Engineer: The target is TusD, a subunit of a bacterial sulfurtransferase complex (the chain shown may be one domain of it). The binder is a nanobody. Both are numbered sequentially along the chains shown.
Target sequence: MRLTILVQCPPQAYSDSLNALNFSAAALKRGHSIDKVFFYGDGVYTAGAQTAAAQDDKSVSELWQNFIEENSIDALVCISSATQRGIIDDERFSRTNTNNMTCLPCYRIAGLGELIDAYQQGHRLIQFH
Starting nanobody: DVQLVESGGGLVQPGGSLRLSCAASGRSFRYYSFGWFRQAPGKEREFVVAIAWGGKTLDAVSLEGRFTISRDNAKNTVYLQINSLRPEDTAVYYCASARGGISTFRPDSDGYAYWGQGTLVTVSS

A model of the two together, with the target as the first chain:
Amino acid sequence: MRLTILVQCPPQAYSDSLNALNFSAAALKRGHSIDKVFFYGDGVYTAGAQTAAAQDDKSVSELWQNFIEENSIDALVCISSATQRGIIDDERFSRTNTNNMTCLPCYRIAGLGELIDAYQQGHRLIQFH
Amino acid sequence: DVQLVESGGGLVQPGGSLRLSCAASGRSFRYYSFGWFRQAPGKEREFVVAIAWGGKTLDAVSLEGRFTISRDNAKNTVYLQINSLRPEDTAVYYCASARGGISTFRPDSDGYAYWGQGTLVTVSS
Repeated sequence: MRLTILVQCPPQAYSDSLNALNFSAAALKRGHSIDKVFFYGDGVYTAGAQTAAAQDDKSVSELWQNFIEENSIDALVCISSATQRGIIDDERFSRTNTNNMTCLPCYRIAGLGELIDAYQQGHRLIQFH
Repeated sequence: DVQLVESGGGLVQPGGSLRLSCAASGRSFRYYSFGWFRQAPGKEREFVVAIAWGGKTLDAVSLEGRFTISRDNAKNTVYLQINSLRPEDTAVYYCASARGGISTFRPDSDGYAYWGQGTLVTVSS
């Protein structure tokens, strides 16, 4: 089965975001494929580069980064949600204001067209609030 | 955007070996997955092998170990090593790519957005 995973919950909603991650990992173990993981709304903060000083625990963002890189996932960040929240692509310009957060390089910023294409191709869309 | 240029095709004898190259241009080569396809005269294009951006390889069909894909991120190049060549391996070989992983259990051409022009491999009898 070809899945597209939609993640609206922010990384600060630890249980909800971890549920989405655990579902995605279990789907791969059961032989399903994940076409895309699409982060939107507050979910786009998952892709932000973290400067947090807490070294005792792995953040949910770090767990997502590891999952994406280990499984070569196509991880997308909604452009309108990212713009509204100051998340920028680090490949563009480094002159952006200090209020911006750099998108981790394993993510790409994309529009809703990618989601519409997945729906039109008959992928199963699984949403996590 | 990615532009792909295949090379290394040519005339080879049965039982020989050939290494095809796919030079990729564009940003972020590291985050692209690549596949090799081939099309023999009068036949449909068929999947040969793929490599995900994390290095995992995906085989659509049992290839008897004759087809090996590899990538060199430093050179922005993908390779296809073909061993024990047979006359039925005669085809135009295409390199294809997509951003992100090859997420289908049985990858096909629909999963690839960018394609090279192809390189001809002829195995003489």
What does the site look like?

Analyst: It mixes helix, strand and loop. Acidic residues are plentiful: E69, E70, D74, D89, D90 and E91. Beside them lie S72, a loop containing P105 and C106, and two positive residues, R2 and R108. Every structure and every outcome we discuss is computed; none is measured in a laboratory.

Engineer: And how does the starting nanobody, our first parent, sit there?

Analyst: In the model, CDR1 residue S28 H-bonds to target E91, and Y31 rests on P105 and C106. In CDR2, W53 covers I68, E69 and S72, while the backbone of G54 H-bonds to S72.

Engineer: The first candidate is S28R + W53F, so both edits replace residues you just described. What happens?

Analyst: The predicted effect is positive, and this candidate becomes the parent. R28 forms a salt bridge with target E91 and also touches P105. F53 keeps its contact with S72 and adds a backbone H-bond there. A positive charge facing an acidic residue probably helps, but the two edits aren't separated.

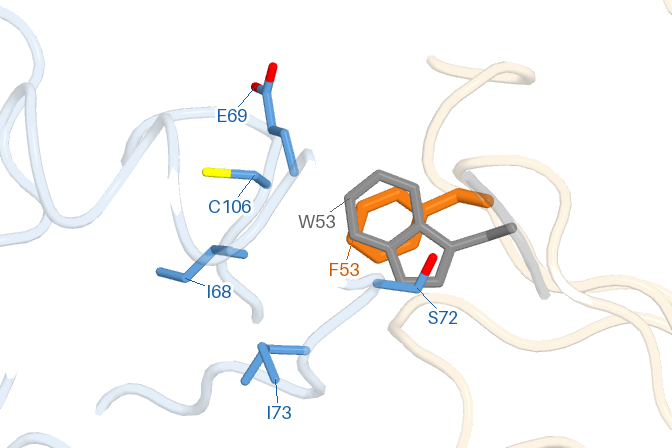
Close-up of W53F near target residues I68, E69, S72, I73 and C106, with the old side chain gray, the new one orange and the target blue. Each close-up shows one of several predicted models, with close polar atoms joined by dashes; some don't hold up in repeat predictions, and the text doesn't count them.

Engineer: Next is G100K, in CDR3. The glycine only grazes target D74 and R108. Does a long, positive side chain fit?

Analyst: It is predicted to weaken binding severely, so the parent stays. The model no longer places the nanobody with confidence, which leaves no new contacts to read. Size is a plausible reason: glycine has no side chain, and lysine's is long.

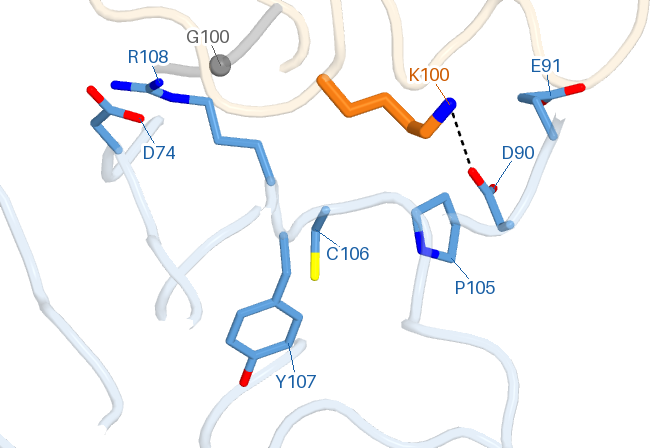
Close-up of G100K, with target residues D74, D90, E91, P105, C106, Y107 and R108.

Engineer: Now S103G + F105R + R106H, all in CDR3. S103 H-bonds to target D35 and D74, F105 has no lasting contact, and R106 only skims Q121.

Analyst: This candidate is expected to help, and it becomes the parent. R105 forms a salt bridge with target D74, though it sits near the like-charged R108. G103 merely grazes D35, and H106 touches nothing consistently. Neighboring T104 now H-bonds to D35. The new charge pair may outweigh the lost serine contacts, but the edits came together.

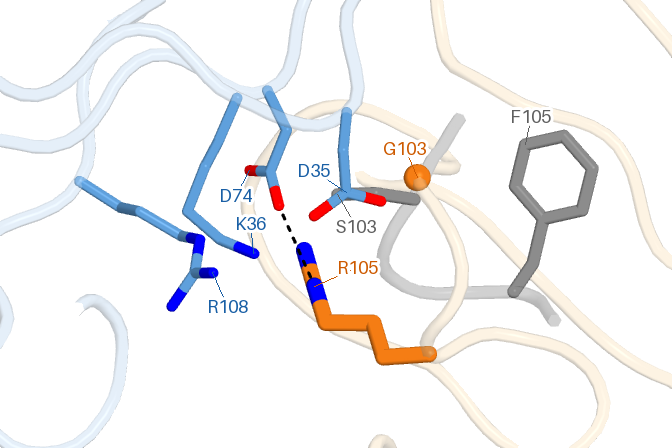
Close-up of S103G and F105R, with target residues D35, K36, D74 and R108.

Engineer: The next candidate is a single edit, I102T. The isoleucine has only slight contact with target S72.

Analyst: It is predicted to weaken binding, so the parent stays. T102 meets S72 just as lightly. Elsewhere, R28 loses P105 and Y31 loses E69, while F53 and G103 gain contacts. Threonine is more polar than isoleucine, which may matter, but the contacts don't settle it.

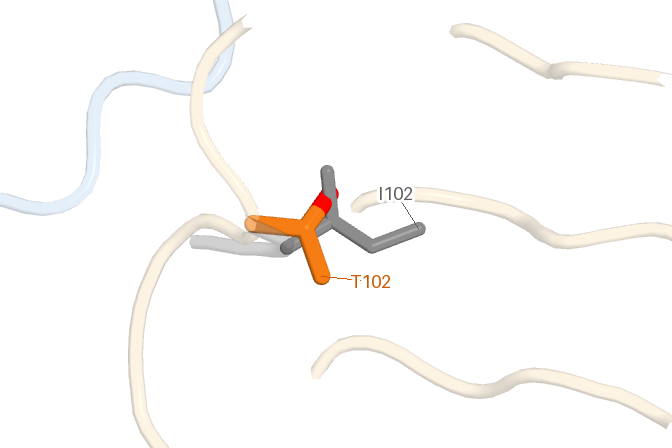
Close-up of I102T, where no target residue is close enough to be drawn.

Engineer: Y31H + F53D + R105Q touches three contact residues. In the parent, Y31 H-bonds to target E69 and lies against P105 and C106. F53 covers I68, E69 and S72, and R105 pairs with D74.

Analyst: The predicted effect is strongly negative, and the parent is unchanged. No trustworthy placement emerges. One possible factor is that D53 would put a negative charge near target E69, but the blame can't be divided among the three.

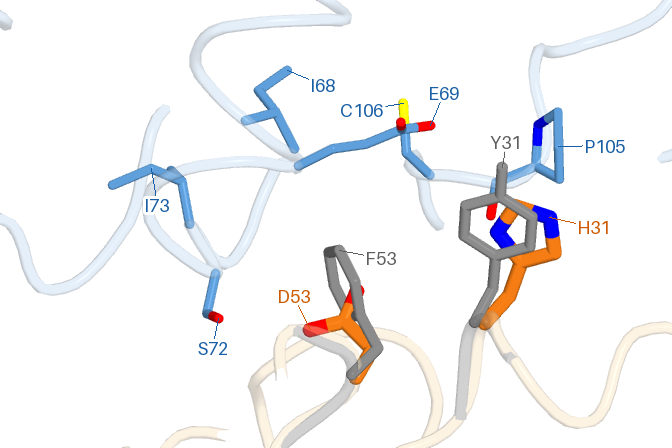
Close-up of Y31H and F53D laid onto the earlier design's pose, with target residues I68, E69, S72, I73, P105 and C106.

Engineer: Then take position 31 alone: Y31Q. Glutamine can still H-bond, but it has no ring.

Analyst: It is expected to hurt badly, and the parent stays. Again the model finds no placement it trusts. Since this is the only edit, the loss belongs to position 31. Losing the aromatic surface beside P105 and C106 is the likely reason.

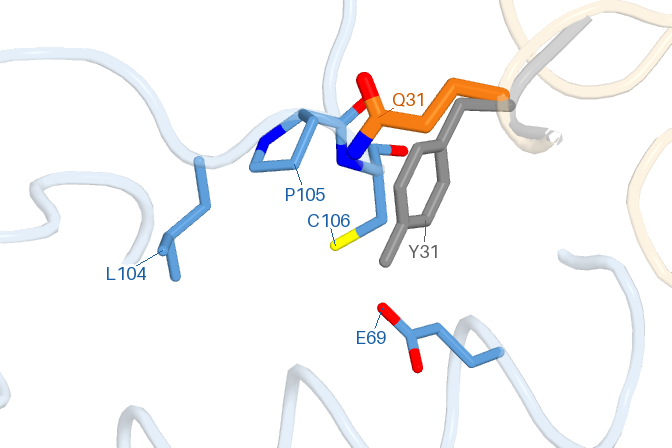
Close-up of Y31Q laid onto the earlier design's pose, with target residues E69, L104, P105 and C106.

Engineer: K56Q + G100E comes next. The K56 side chain H-bonds to the backbone of target N71 and rests on S72. G100 still has only its light contact with D74 and R108.

Analyst: Binding is predicted to weaken sharply, so the parent holds. The pose is lost here too. K56Q can't be judged separately, but position 100 has now met a large side chain of either charge in failing candidates, which fits a limit on size.

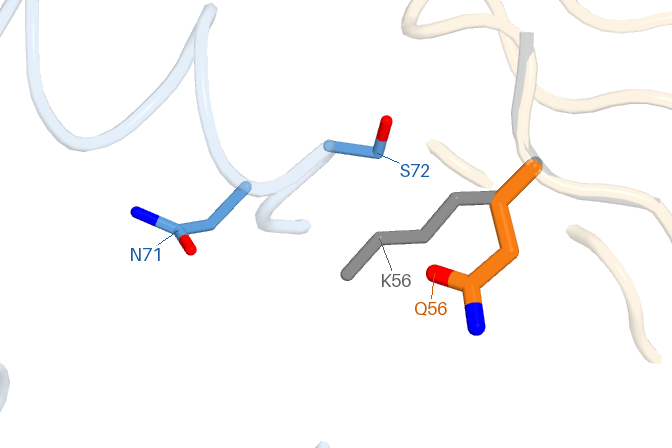
Close-up of K56Q laid onto the earlier design's pose, with target residues N71 and S72.

Engineer: What about S33T in CDR1? The serine makes no lasting contact with the target.

Analyst: It is predicted to strengthen binding, and T33 is carried into the new parent. T33 doesn't touch the target either. The gains are in CDR3: I102 forms a backbone-to-backbone H-bond with target S72, and T104 H-bonds to Q121. The effect seems indirect, and the contacts don't show how it arises.

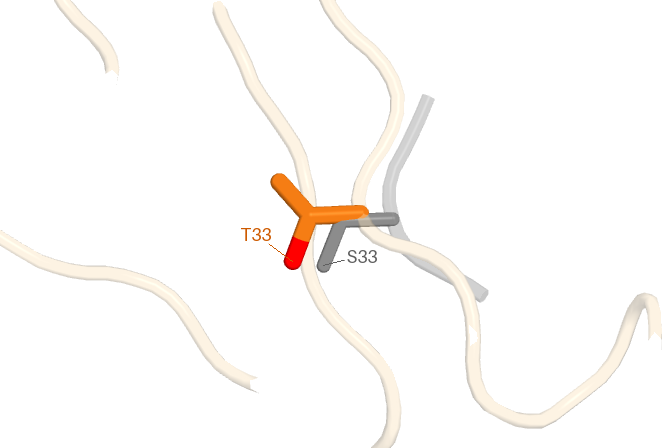
Close-up of S33T, where no target residue is close enough to be drawn.

Engineer: Now R28Y + Y31F + G103R. In this parent, R28 forms a salt bridge with target D90 and touches E91 and P105. Y31 keeps its contacts, and G103 grazes D35.

Analyst: The candidate is expected to hurt a great deal, so the parent stays. Y28 H-bonds to D90 but carries no charge. F31 still lies against E69, P105 and C106, without the H-bond. R103 pairs with D74, but R105 loses its own pairing there. Swapping one salt bridge for another while giving up the charge at 28 may explain part of the loss.

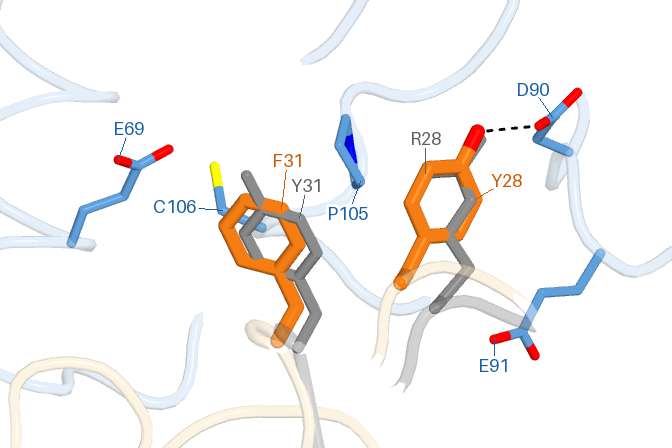
Close-up of R28Y and Y31F, with target residues E69, D90, E91, P105 and C106.

Engineer: R28T + G54N removes that arginine again and gives G54, which only grazes E69 and S72, a polar side chain.

Analyst: Predicted binding is about level, so the parent is kept. T28 H-bonds to target E91. N54 reaches the backbone of E70 with its side chain and H-bonds to S72. Those gains may offset the lost salt bridge with D90.

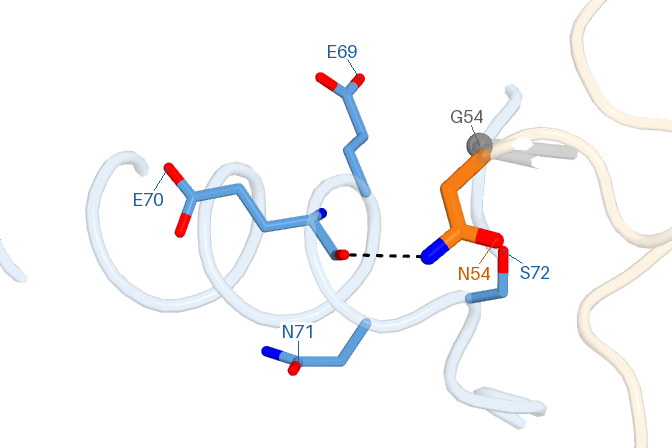
Close-up of G54N, with target residues E69, E70, N71 and S72.

Engineer: I102L trades one greasy residue for another. Does the backbone H-bond to S72 survive?

Analyst: It does, and the predicted effect is essentially nil. The parent stays. Similar size and greasiness probably explain the tie.

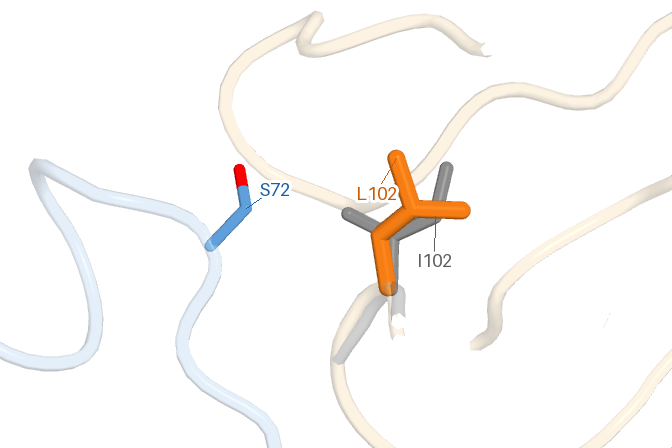
Close-up of I102L, with target residue S72.

Engineer: D108R reverses a charge in CDR3, where the aspartate has no lasting target contact.

Analyst: No real change in binding is expected, and the parent stays. The binder's R108 only brushes target Q121, so there is little contact to gain or lose.

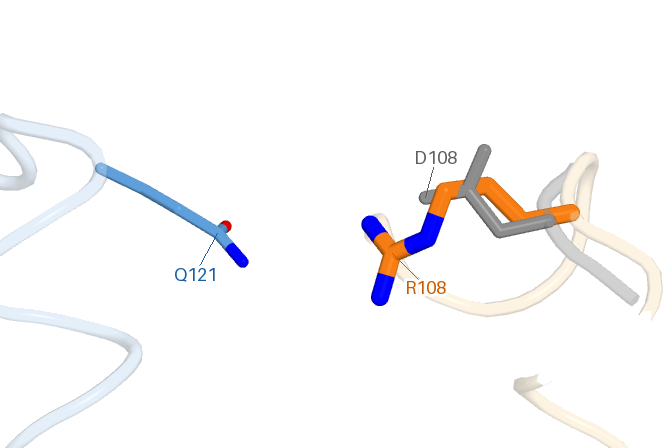
Close-up of D108R, with target residue Q121.

Engineer: Y32F + F53N + R105S is next. Y32 H-bonds to target E91, F53 covers I68, E69 and S72, and R105 pairs with D74.

Analyst: It is predicted to weaken binding heavily, leaving the parent in place. There is no reliable pose. The candidate gives up a hydroxyl, an aromatic ring and a positive charge together, so no single loss can be blamed.

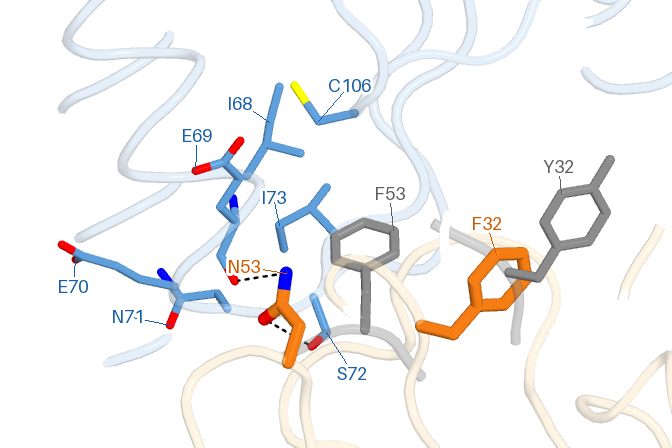
Close-up of Y32F and F53N, with target residues I68, E69, E70, N71, S72, I73 and C106.

Engineer: And R28S + Y31R + R105F? It moves positive charge to 31 and removes it from 28 and 105, where it faces D90 and D74.

Analyst: The predicted effect is strongly negative, and the parent remains. The placement is uncertain once more. Arginine at 31 could suit nearby E69 by charge, but it lacks tyrosine's ring; the other two edits also remove charge pairs.

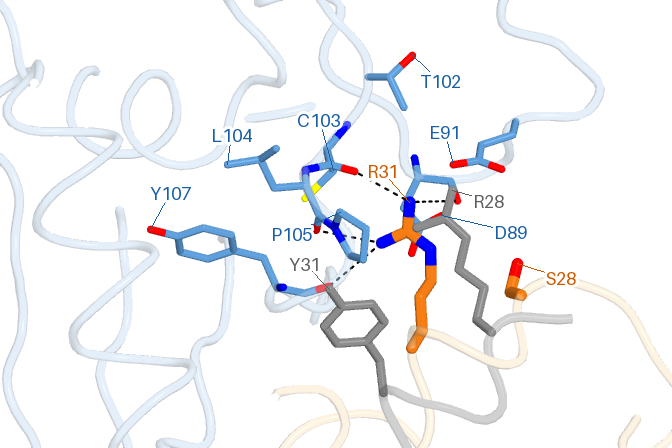
Close-up of R28S and Y31R, with target residues D89, E91, T102, C103, L104, P105 and Y107.

Engineer: G54N + T104A + S109P brings N54 back with R28 intact. T104 H-bonds to target D35 and Q121 and touches R2 and H123. S109 has no lasting contact.

Analyst: This one is expected to help, and it becomes the parent. N54 again H-bonds to S72 and the backbone of E70. A104 keeps its backbone H-bond to D35 and its contact with R2, but loses the rest. P109 touches nothing consistently. The polar contacts of N54 may compensate for those losses, though the edits aren't separated.

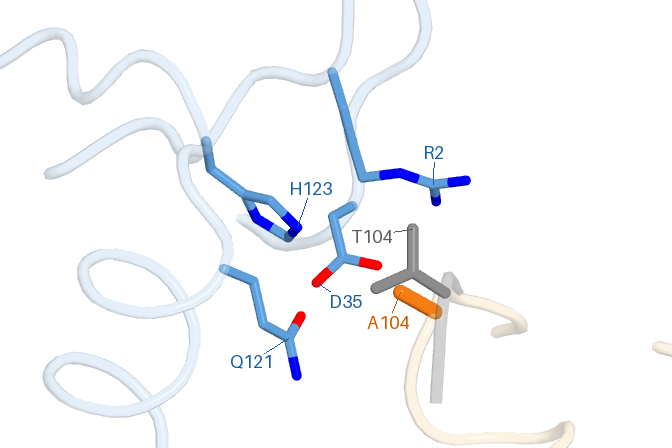
Close-up of T104A, with target residues R2, D35, Q121 and H123.

Engineer: Which design ends up best overall?

Analyst: That last parent, predicted to bind far better than the starting nanobody. Whether it truly binds is unknown.
Best design: DVQLVESGGGLVQPGGSLRLSCAASGRRFRYYTFGWFRQAPGKEREFVVAIAFNGKTLDAVSLEGRFTISRDNAKNTVYLQINSLRPEDTAVYYCASARGGIGARHPDPDGYAYWGQGTLVTVSS

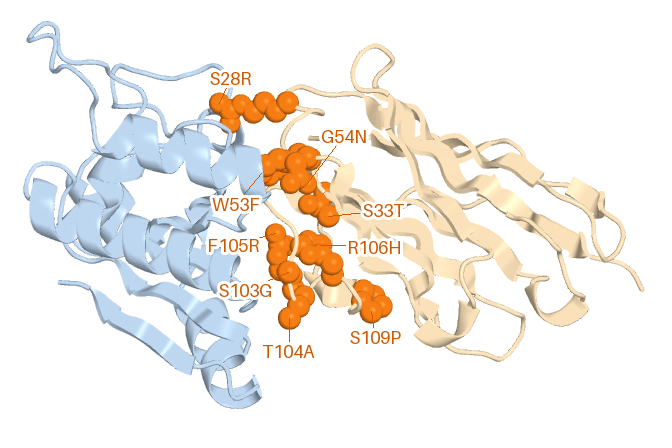
The whole complex, with the target pale blue, the binder pale orange and the side chains that differ from the start shown as orange spheres.

Engineer: What does this target want from a binder?

Analyst: The predictions favor an aromatic anchor at binder position 31. Tyrosine serves there, glutamine alone fails, and histidine, phenylalanine and arginine appear only in failing combinations. Position 53 also seems to want an aromatic: phenylalanine works, while aspartate and asparagine sit in failing groups.

Positive charge suits the acidic surface. In the best design, R28 faces target D89 and D90, R30 faces E69, R99 faces D89 and E91, and R105 faces D74. The evidence at 28 is softer, since threonine holds level alongside G54N. R105 is replaced only within failing combinations.

Around S72, asparagine at 54 looks useful for its H-bonds, though it is never tested alone. Position 102 favors a greasy residue: isoleucine and leucine tie, and threonine is worse. Position 104 accepts alanine, at least in company, and keeps its backbone H-bond to D35.

What to avoid is a bulky side chain at 100, the loss of the ring at 31 and, more tentatively, a negative charge at 53, close to E69. S33T is a reminder that a residue without target contact can still shift the prediction.